# Editing a nanobody against a GIY-YIG domain-containing protein from Dickeya

Target: MCKKAKFQPWINLTKRQDIAEKHLQGVYMIAMGDTAPADCHITNKSIIYIGETTNQTLGKRIRQFAVSAFNEKPGHSGGNTFRKNNKEEFGNVPETMLWVSVCPIPIDGICASAYIRYLERRQILKFVRAHDKLPRCNRK

Starting nanobody, numbered sequentially rather than by an antibody scheme: QVQLQESGGGLVQAGGSLRLSCAASGNILSSFYMGWYRQAPGKEREFVAAIFSSGTANYADSVKGRFTISRDNAKNTVYLQMNSLKPEDTAVYYCASPVLDYWGQGTQVTVSS

A model of the two together, with the target as the first chain:
Amino acid sequence: MCKKAKFQPWINLTKRQDIAEKHLQGVYMIAMGDTAPADCHITNKSIIYIGETTNQTLGKRIRQFAVSAFNEKPGHSGGNTFRKNNKEEFGNVPETMLWVSVCPIPIDGICASAYIRYLERRQILKFVRAHDKLPRCNRK
Amino acid sequence: QVQLQESGGGLVQAGGSLRLSCAASGNILSSFYMGWYRQAPGKEREFVAAIFSSGTANYADSVKGRFTISRDNAKNTVYLQMNSLKPEDTAVYYCASPVLDYWGQGTQVTVSS
């Protein structure tokens, strides 16, 4: 139980200020849909990005995603990739079509950073095993 | 594994109508964002229309009011109703699930003056 990633219920990206424990570091995922995804499983088909933060809070990193995705400011590679895909493939969907779920990790030190990066890579692997593709806005 | 097959393309006079169909295999339509894209000779592929599984639709400005996307979940099929066609609509039309990056083979639409 305590070793398994536990993602919180989805929050619309426009309501990211309401993310519980956004002051912590951890892993997060972004999904696209006109309603919240039905579940928080990492294999949900609507997930477009899986990310982590070890240098910043989840709240700050997720804001950077949103600004890069919708306000043309570089700073988040996943957000930059979303902006390109949104223009080219998604049809310029608004921010209200994006949802975020976080997995806060309330530990610190060098071990916490290694664990968070391991956890993020493991979540991406689960997604790839389920779909034979990376999330659409992950480049690696 | 997902396969997408377009049909309904052809030759039509300007001002006419066509209805494209995209039959999907596998578990694609339950929660996917499905779309139509087009590519004219010598040009980049462009977004035309897309629809969420809920039925919410999104359109390129160049086709708003003329094209309608819809889906029939029972038939695993997405449709594009194209009305008031113009020569500029001439292209190969692709059905896609862009979130998981699955694309069909395309169907030719030719609009003559």

All structures and outcomes here are computer predictions, with nothing measured in the lab.

## P to V at position 98

Binder P98, in CDR3, rests against target F90 and forms a backbone hydrogen bond to target R136. What does valine do here?

Prediction: Affinity is essentially unchanged, so the starting design remains the baseline. V98 keeps these contacts and reaches target E89, while the pose shifts, trading some contacts elsewhere for others. Either compact nonpolar residue seems to fit.

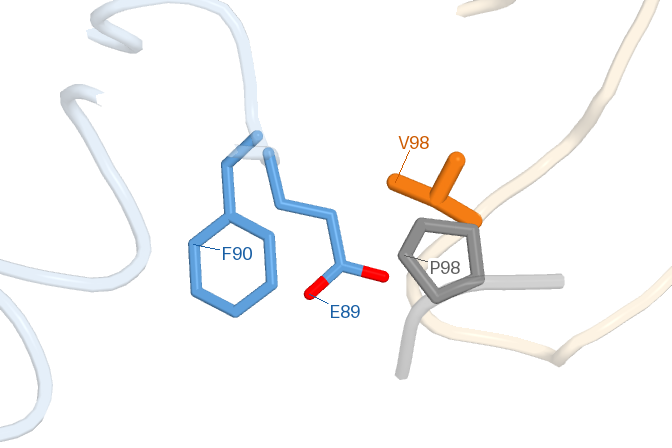
P to V at position 98 near target E89 and F90, with the old side chain gray, the new one orange and target residues blue. These views use one predicted model apiece and draw its polar contacts as dashes; the text goes by what most predictions agree on, which may be fewer bonds.

## N to Y at position 27 and P to L at position 98

Binder N27, in CDR1, hydrogen-bonds to target K45, and binder P98 touches target F90 and R136. How do larger residues fare at both sites?

Prediction: Affinity is much lower, and the baseline stays. The binder cannot be placed reliably, so there are no new contacts to interpret. Added bulk at either site could be responsible.

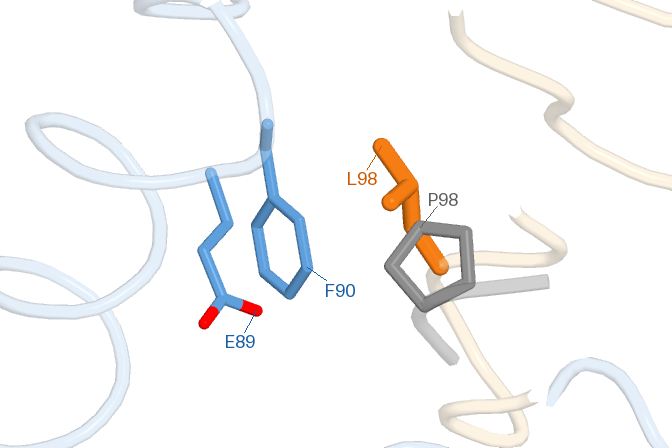
P to L at position 98, beside target E89 and F90.

## L to A at position 29

Binder L29, in CDR1, has no consistent contact with the target. Does shortening it matter?

Prediction: The variant comes out far ahead and becomes the baseline. A29 makes no consistent contact either, but binder D101 gains a salt bridge to target R136, and binder W103 meets target E89. The effect appears indirect, perhaps through the loop's shape.

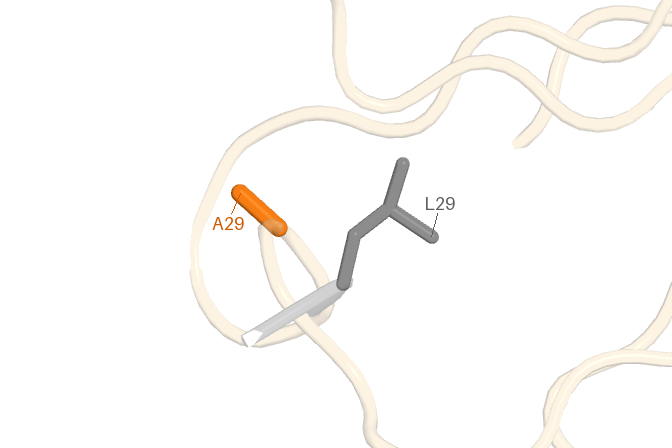
L to A at position 29, with the old binder overlaid on the new pose and no target residue near enough to draw.

## Y to R at position 33

Binder Y33, in CDR1, lies against target M32 and F90 and hydrogen-bonds to the F90 backbone. Can arginine stand in?

Prediction: The effect is strongly negative, and the edit is dropped. No dependable pose emerges. A flexible, charged side chain is probably a poor substitute for an aromatic ring on this nonpolar patch.

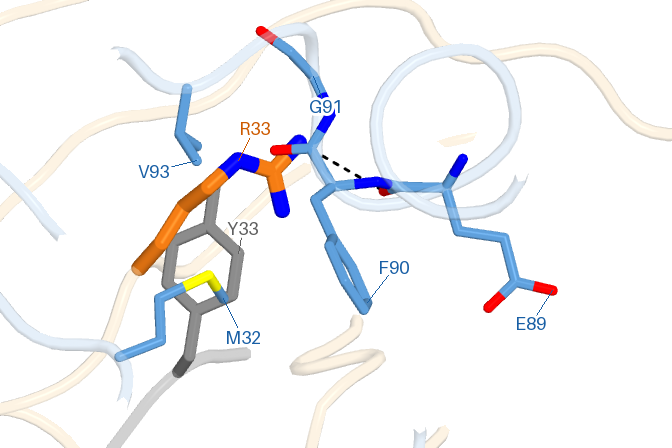
Y to R at position 33, with target M32, E89, F90, G91 and V93.

## F to P at position 32 and P to V at position 98

In the baseline, binder F32 touches target M32, K45 and S46, while binder P98 contacts target F90 and R136. What follows from changing both?

Prediction: Affinity is higher, and both edits are carried forward. P32 retains target K45 and S46, and V98 keeps proline's contacts. Binder Y33 and F52 now reach target V93, and F52 also meets target M32. Proline may stiffen CDR1 and make room for these rings, though this variant does not separate the edits.

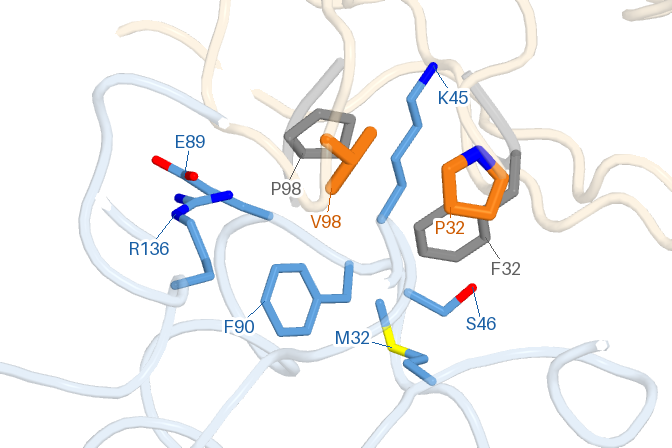
F to P at position 32 and P to V at position 98, with target M32, K45, S46, E89, F90 and R136.

## S to Y at position 31 and D to S at position 101

Binder S31 has no regular target partner. Binder D101 forms a salt bridge with target R136 and a backbone hydrogen bond to target K133. What happens when one site gains a ring and the other loses its charge?

Prediction: This variant comes out ahead, and both edits join the baseline. Y31 lies against target K45, while S101 only grazes target K133 and R136. Binder S54 and G55 gain backbone hydrogen bonds to target D34. A ring suits lysine's long carbon chain and may contribute, but neither edit is tested alone.

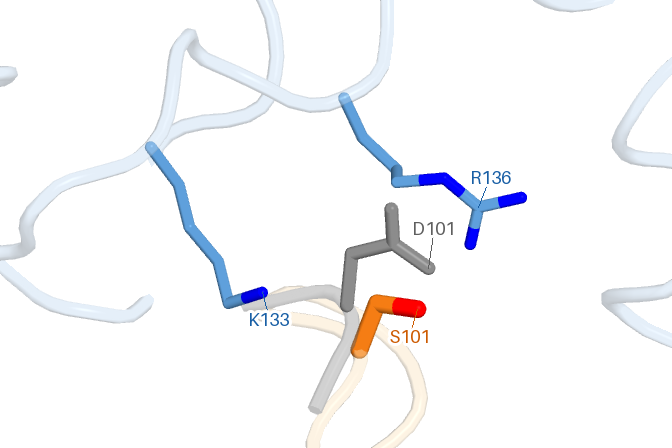
D to S at position 101, near target K133 and R136.

## S to L at position 54 and Y to K at position 102

Binder S54, in CDR2, hydrogen-bonds to target D34 through side chain and backbone. Binder Y102 leans on target K133 and hydrogen-bonds to the backbone of target H131. Can both be replaced?

Prediction: The effect is negative, so the baseline stands. L54 keeps the backbone bond and touches target D34 and T35, but K102 has no lasting contact. Leucine may suit the acidic site poorly, or the new lysine may be repelled by target K133.

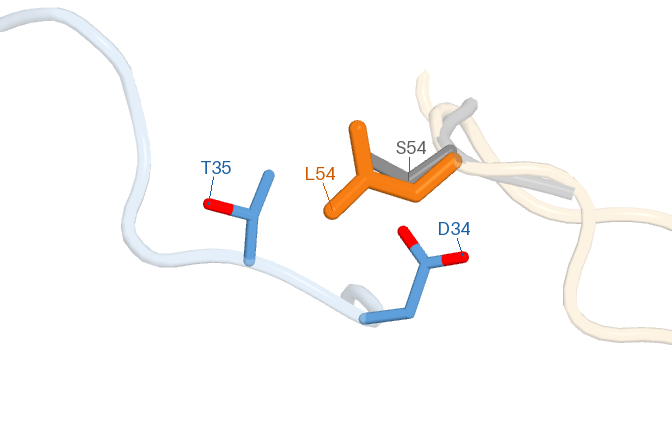
S to L at position 54, beside target D34 and T35.

## Y to L at position 33 and S to W at position 101

Binder Y33 now covers target M32, F90 and V93 and bonds to the F90 backbone. Binder S101 sits at the fringe of target K133 and R136. How does this pair of edits fare?

Prediction: Affinity is lower, and neither edit is kept. W101 touches target E89 and R136 and makes a backbone bond to target K133. L33, however, only brushes target M32 and F90 and loses the hydrogen bond, a loss that may outweigh tryptophan's new contacts.

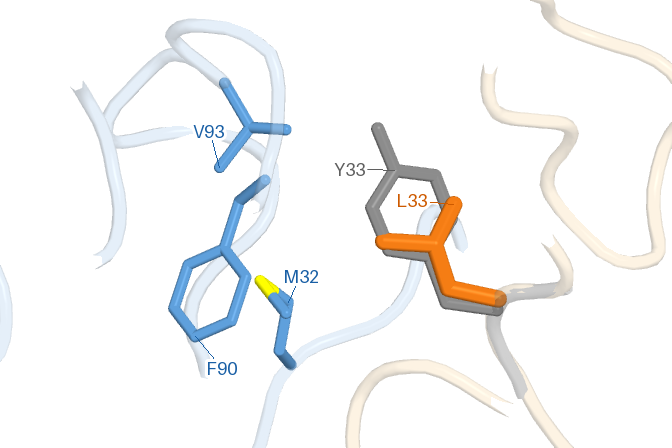
Y to L at position 33, with target M32, F90 and V93.

## Y to D at position 31 and Y to L at position 33

Binder Y31 rests on target K45, and binder Y33 spans target M32, F90 and V93. What if they become aspartate and leucine?

Prediction: The variant falls far behind the baseline and is set aside. D31 hardly reaches target K45 despite its opposite charge, and L33 retains only target F90. Binder G55 and T56 lose backbone bonds to target D34. Removing both rings plausibly loosens the neighboring loop too.

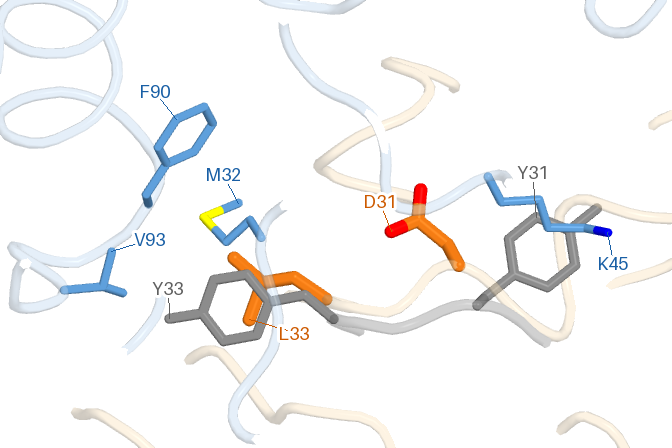
Y to D at position 31 and Y to L at position 33, with target M32, K45, F90 and V93.

## T to S at position 56

Binder T56 hydrogen-bonds to target D34 through backbone and side chain, and touches target M97. Does its methyl group matter?

Prediction: Affinity holds level, and the baseline keeps T56. S56 preserves the bonds to target D34 but loses target M97, suggesting that the methyl group adds little.

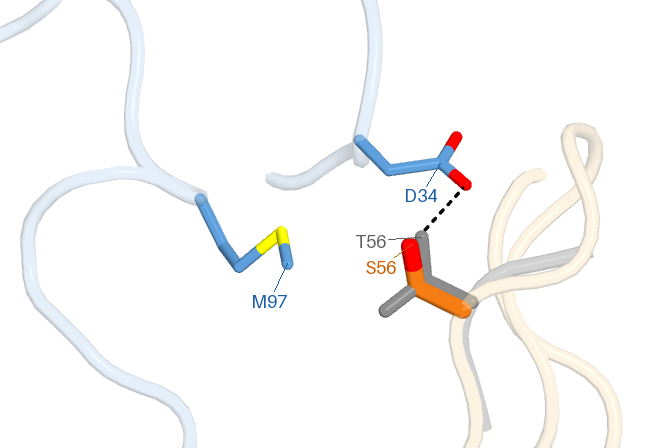
T to S at position 56, with target D34 and M97.

## S to D at position 30

Binder S30 makes only glancing contact with target K45. What does a negative charge do here?

Prediction: The effect is neutral, and S30 stays. D30 forms a salt bridge with target K45, while binder P32 loses contact with that lysine. The exchange may cancel out, and exposed salt bridges often add little because water competes for both charges.

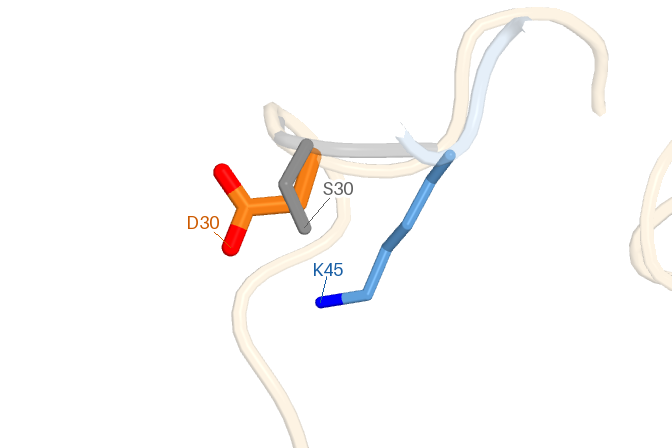
S to D at position 30, beside target K45.

## Y to T at position 33 and S to G at position 53

Binder Y33 sits against target M32, F90 and V93, while binder S53 lightly touches target D34 and T35. How do smaller residues fare?

Prediction: Affinity is much lower, and both edits are discarded. G53 gains a backbone bond to target D34, but T33 keeps only faint contact with target M32. Binder P32 and F52 also lose contacts. The missing tyrosine is the likelier cause, given the other edits at position 33.

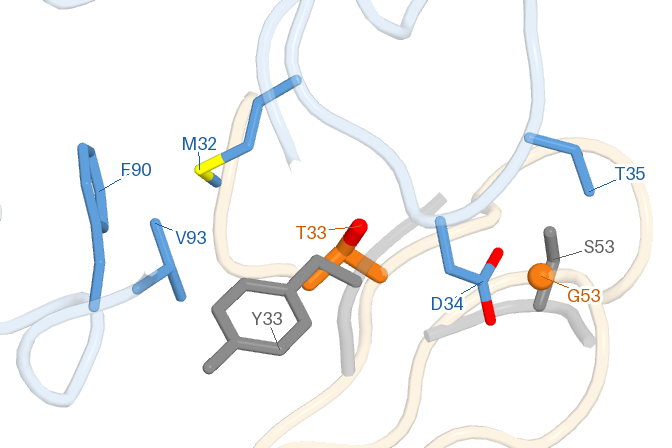
Y to T at position 33 and S to G at position 53, with target M32, D34, T35, F90 and V93.

## V to P at position 98

Binder V98 touches target F90 and bonds through its backbone to target R136. What does restoring proline do?

Prediction: The variant ties with the baseline, which keeps V98. P98 makes the same contacts, though binder V99 loses target S46 and I48. This suggests that the earlier paired gain came mainly from F to P at position 32.

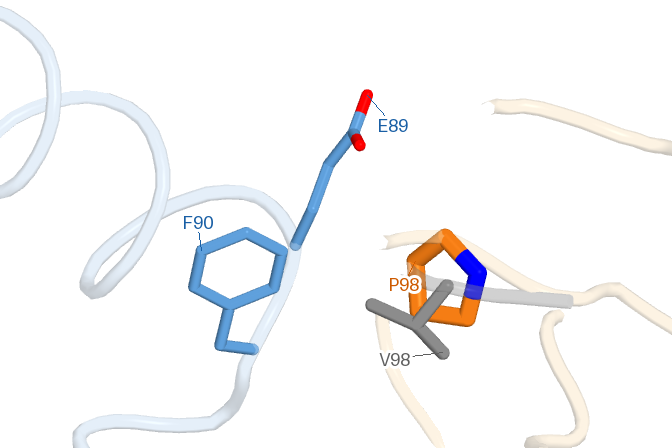
V to P at position 98, near target E89 and F90.

## S to G at position 54 and S to N at position 101

Binder S54 bonds to target D34 through both hydroxyl and backbone, and binder S101 skims target K133 and R136. What do glycine and asparagine change?

Prediction: Affinity is about the same, so neither edit is adopted. G54 keeps the backbone bond to target D34. N101 touches target R136 and forms a backbone bond to target K133. Either both sites are tolerant, or a loss and a gain offset each other.

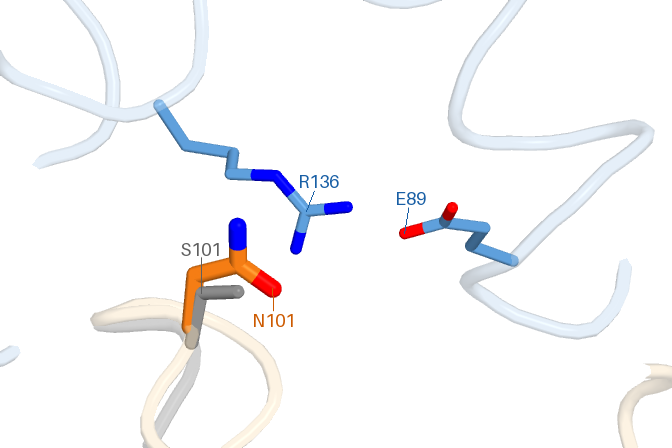
S to N at position 101, with target E89 and R136.

## N to Y at position 58 and L to D at position 100

Binder N58 just reaches target G91 and V93. Binder L100 nestles against target K45, F127 and H131. What comes of a ring at one site and an acid at the other?

Prediction: The effect is large and negative, and the baseline is retained. Y58 meets target V93 and P94, but D100 gives up leucine's contacts for a backbone bond to target K133. Binder G55 and T56 lose backbone bonds to target D34. Aspartate may suit the partly nonpolar site poorly, or tyrosine may displace CDR2.

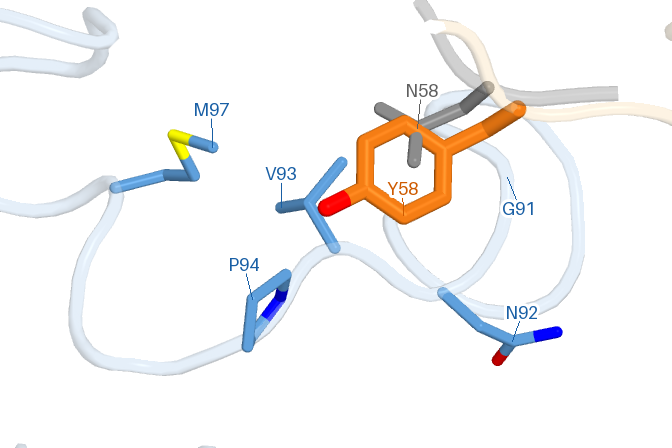
N to Y at position 58, with target G91, N92, V93, P94 and M97.

## Y to F at position 31

Binder Y31 lies along target K45. Does its hydroxyl matter?

Prediction: Affinity shows no clear change, and Y31 remains. F31 touches the same lysine, so the ring appears sufficient for this contact.

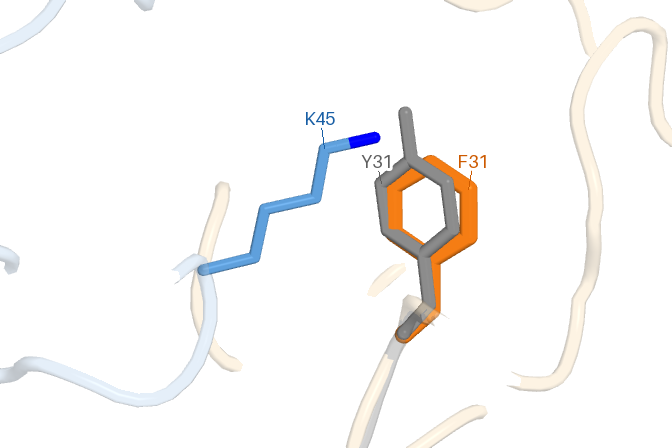
Y to F at position 31, beside target K45.

## Y to F at position 31 and F to V at position 52

Binder Y31 contacts target K45, while binder F52 spreads across target M32, G33, D34, V93 and M97. How does the design respond to editing both?

Prediction: The variant comes out far behind and is not kept. F31 still touches target K45, but V52 reaches only target D34 and M97, and binder G55 and T56 lose backbone bonds to D34. Since the position 31 edit is neutral alone, valine is the likely cause, probably being too small to fill the site.

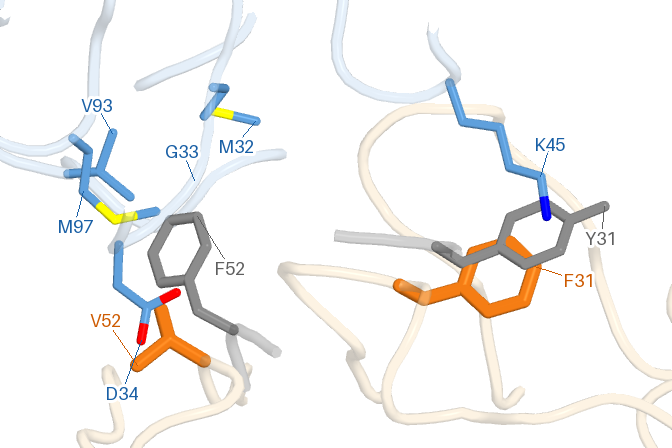
Y to F at position 31 and F to V at position 52, with target M32, G33, D34, K45, V93 and M97.

## The resulting design

Best design overall: QVQLQESGGGLVQAGGSLRLSCAASGNIASYPYMGWYRQAPGKEREFVAAIFSSGTANYADSVKGRFTISRDNAKNTVYLQMNSLKPEDTAVYYCASVVLSYWGQGTQVTVSS

It carries L to A at position 29, S to Y at position 31, F to P at position 32, P to V at position 98 and D to S at position 101. Its predicted affinity is much higher than the starting design's, and its interface is modelled with confidence.

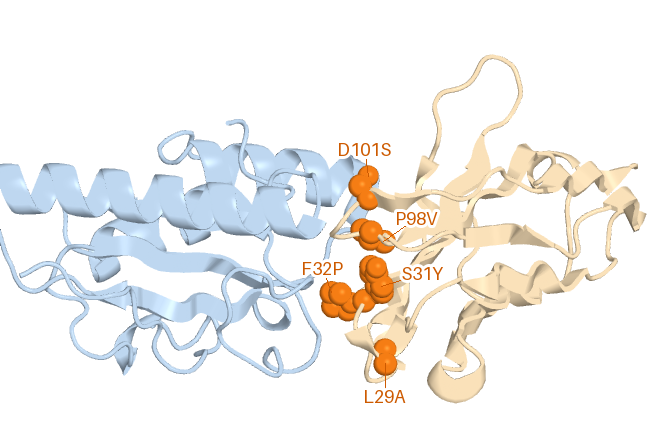
The whole final complex, with the target pale blue, the binder pale orange and side chains that differ from the start as orange spheres.

## What this target wants from a binder

The predictions favor aromatic cover for the target's nonpolar patch of M32, F90, V93 and M97. Binder Y33 supplies a ring and a hydrogen bond to the F90 backbone, and binder F52 supplies a broad nonpolar face. Framework Y37 and F47 border the patch at target E89, F90 and G91, though neither is varied.

Target D34 takes hydrogen bonds from binder positions 54 to 56, largely through the backbone, and small residues fit there. Around target K45, the favored designs have tyrosine or phenylalanine at binder position 31 and proline at 32, with alanine at 29 apparently helping indirectly. In the binder's CDR3, valine or proline serves at 98. L100 and Y102 look worth keeping for target F127, H131 and K133, although the evidence comes from paired edits.

The predictions argue against shrinking binder Y33 or F52, putting a charge at 33 and, less certainly, putting one at 100 or 102. They give little reason to pursue salt bridges: adding one to target K45 changes little, and the best design does without the one to target R136.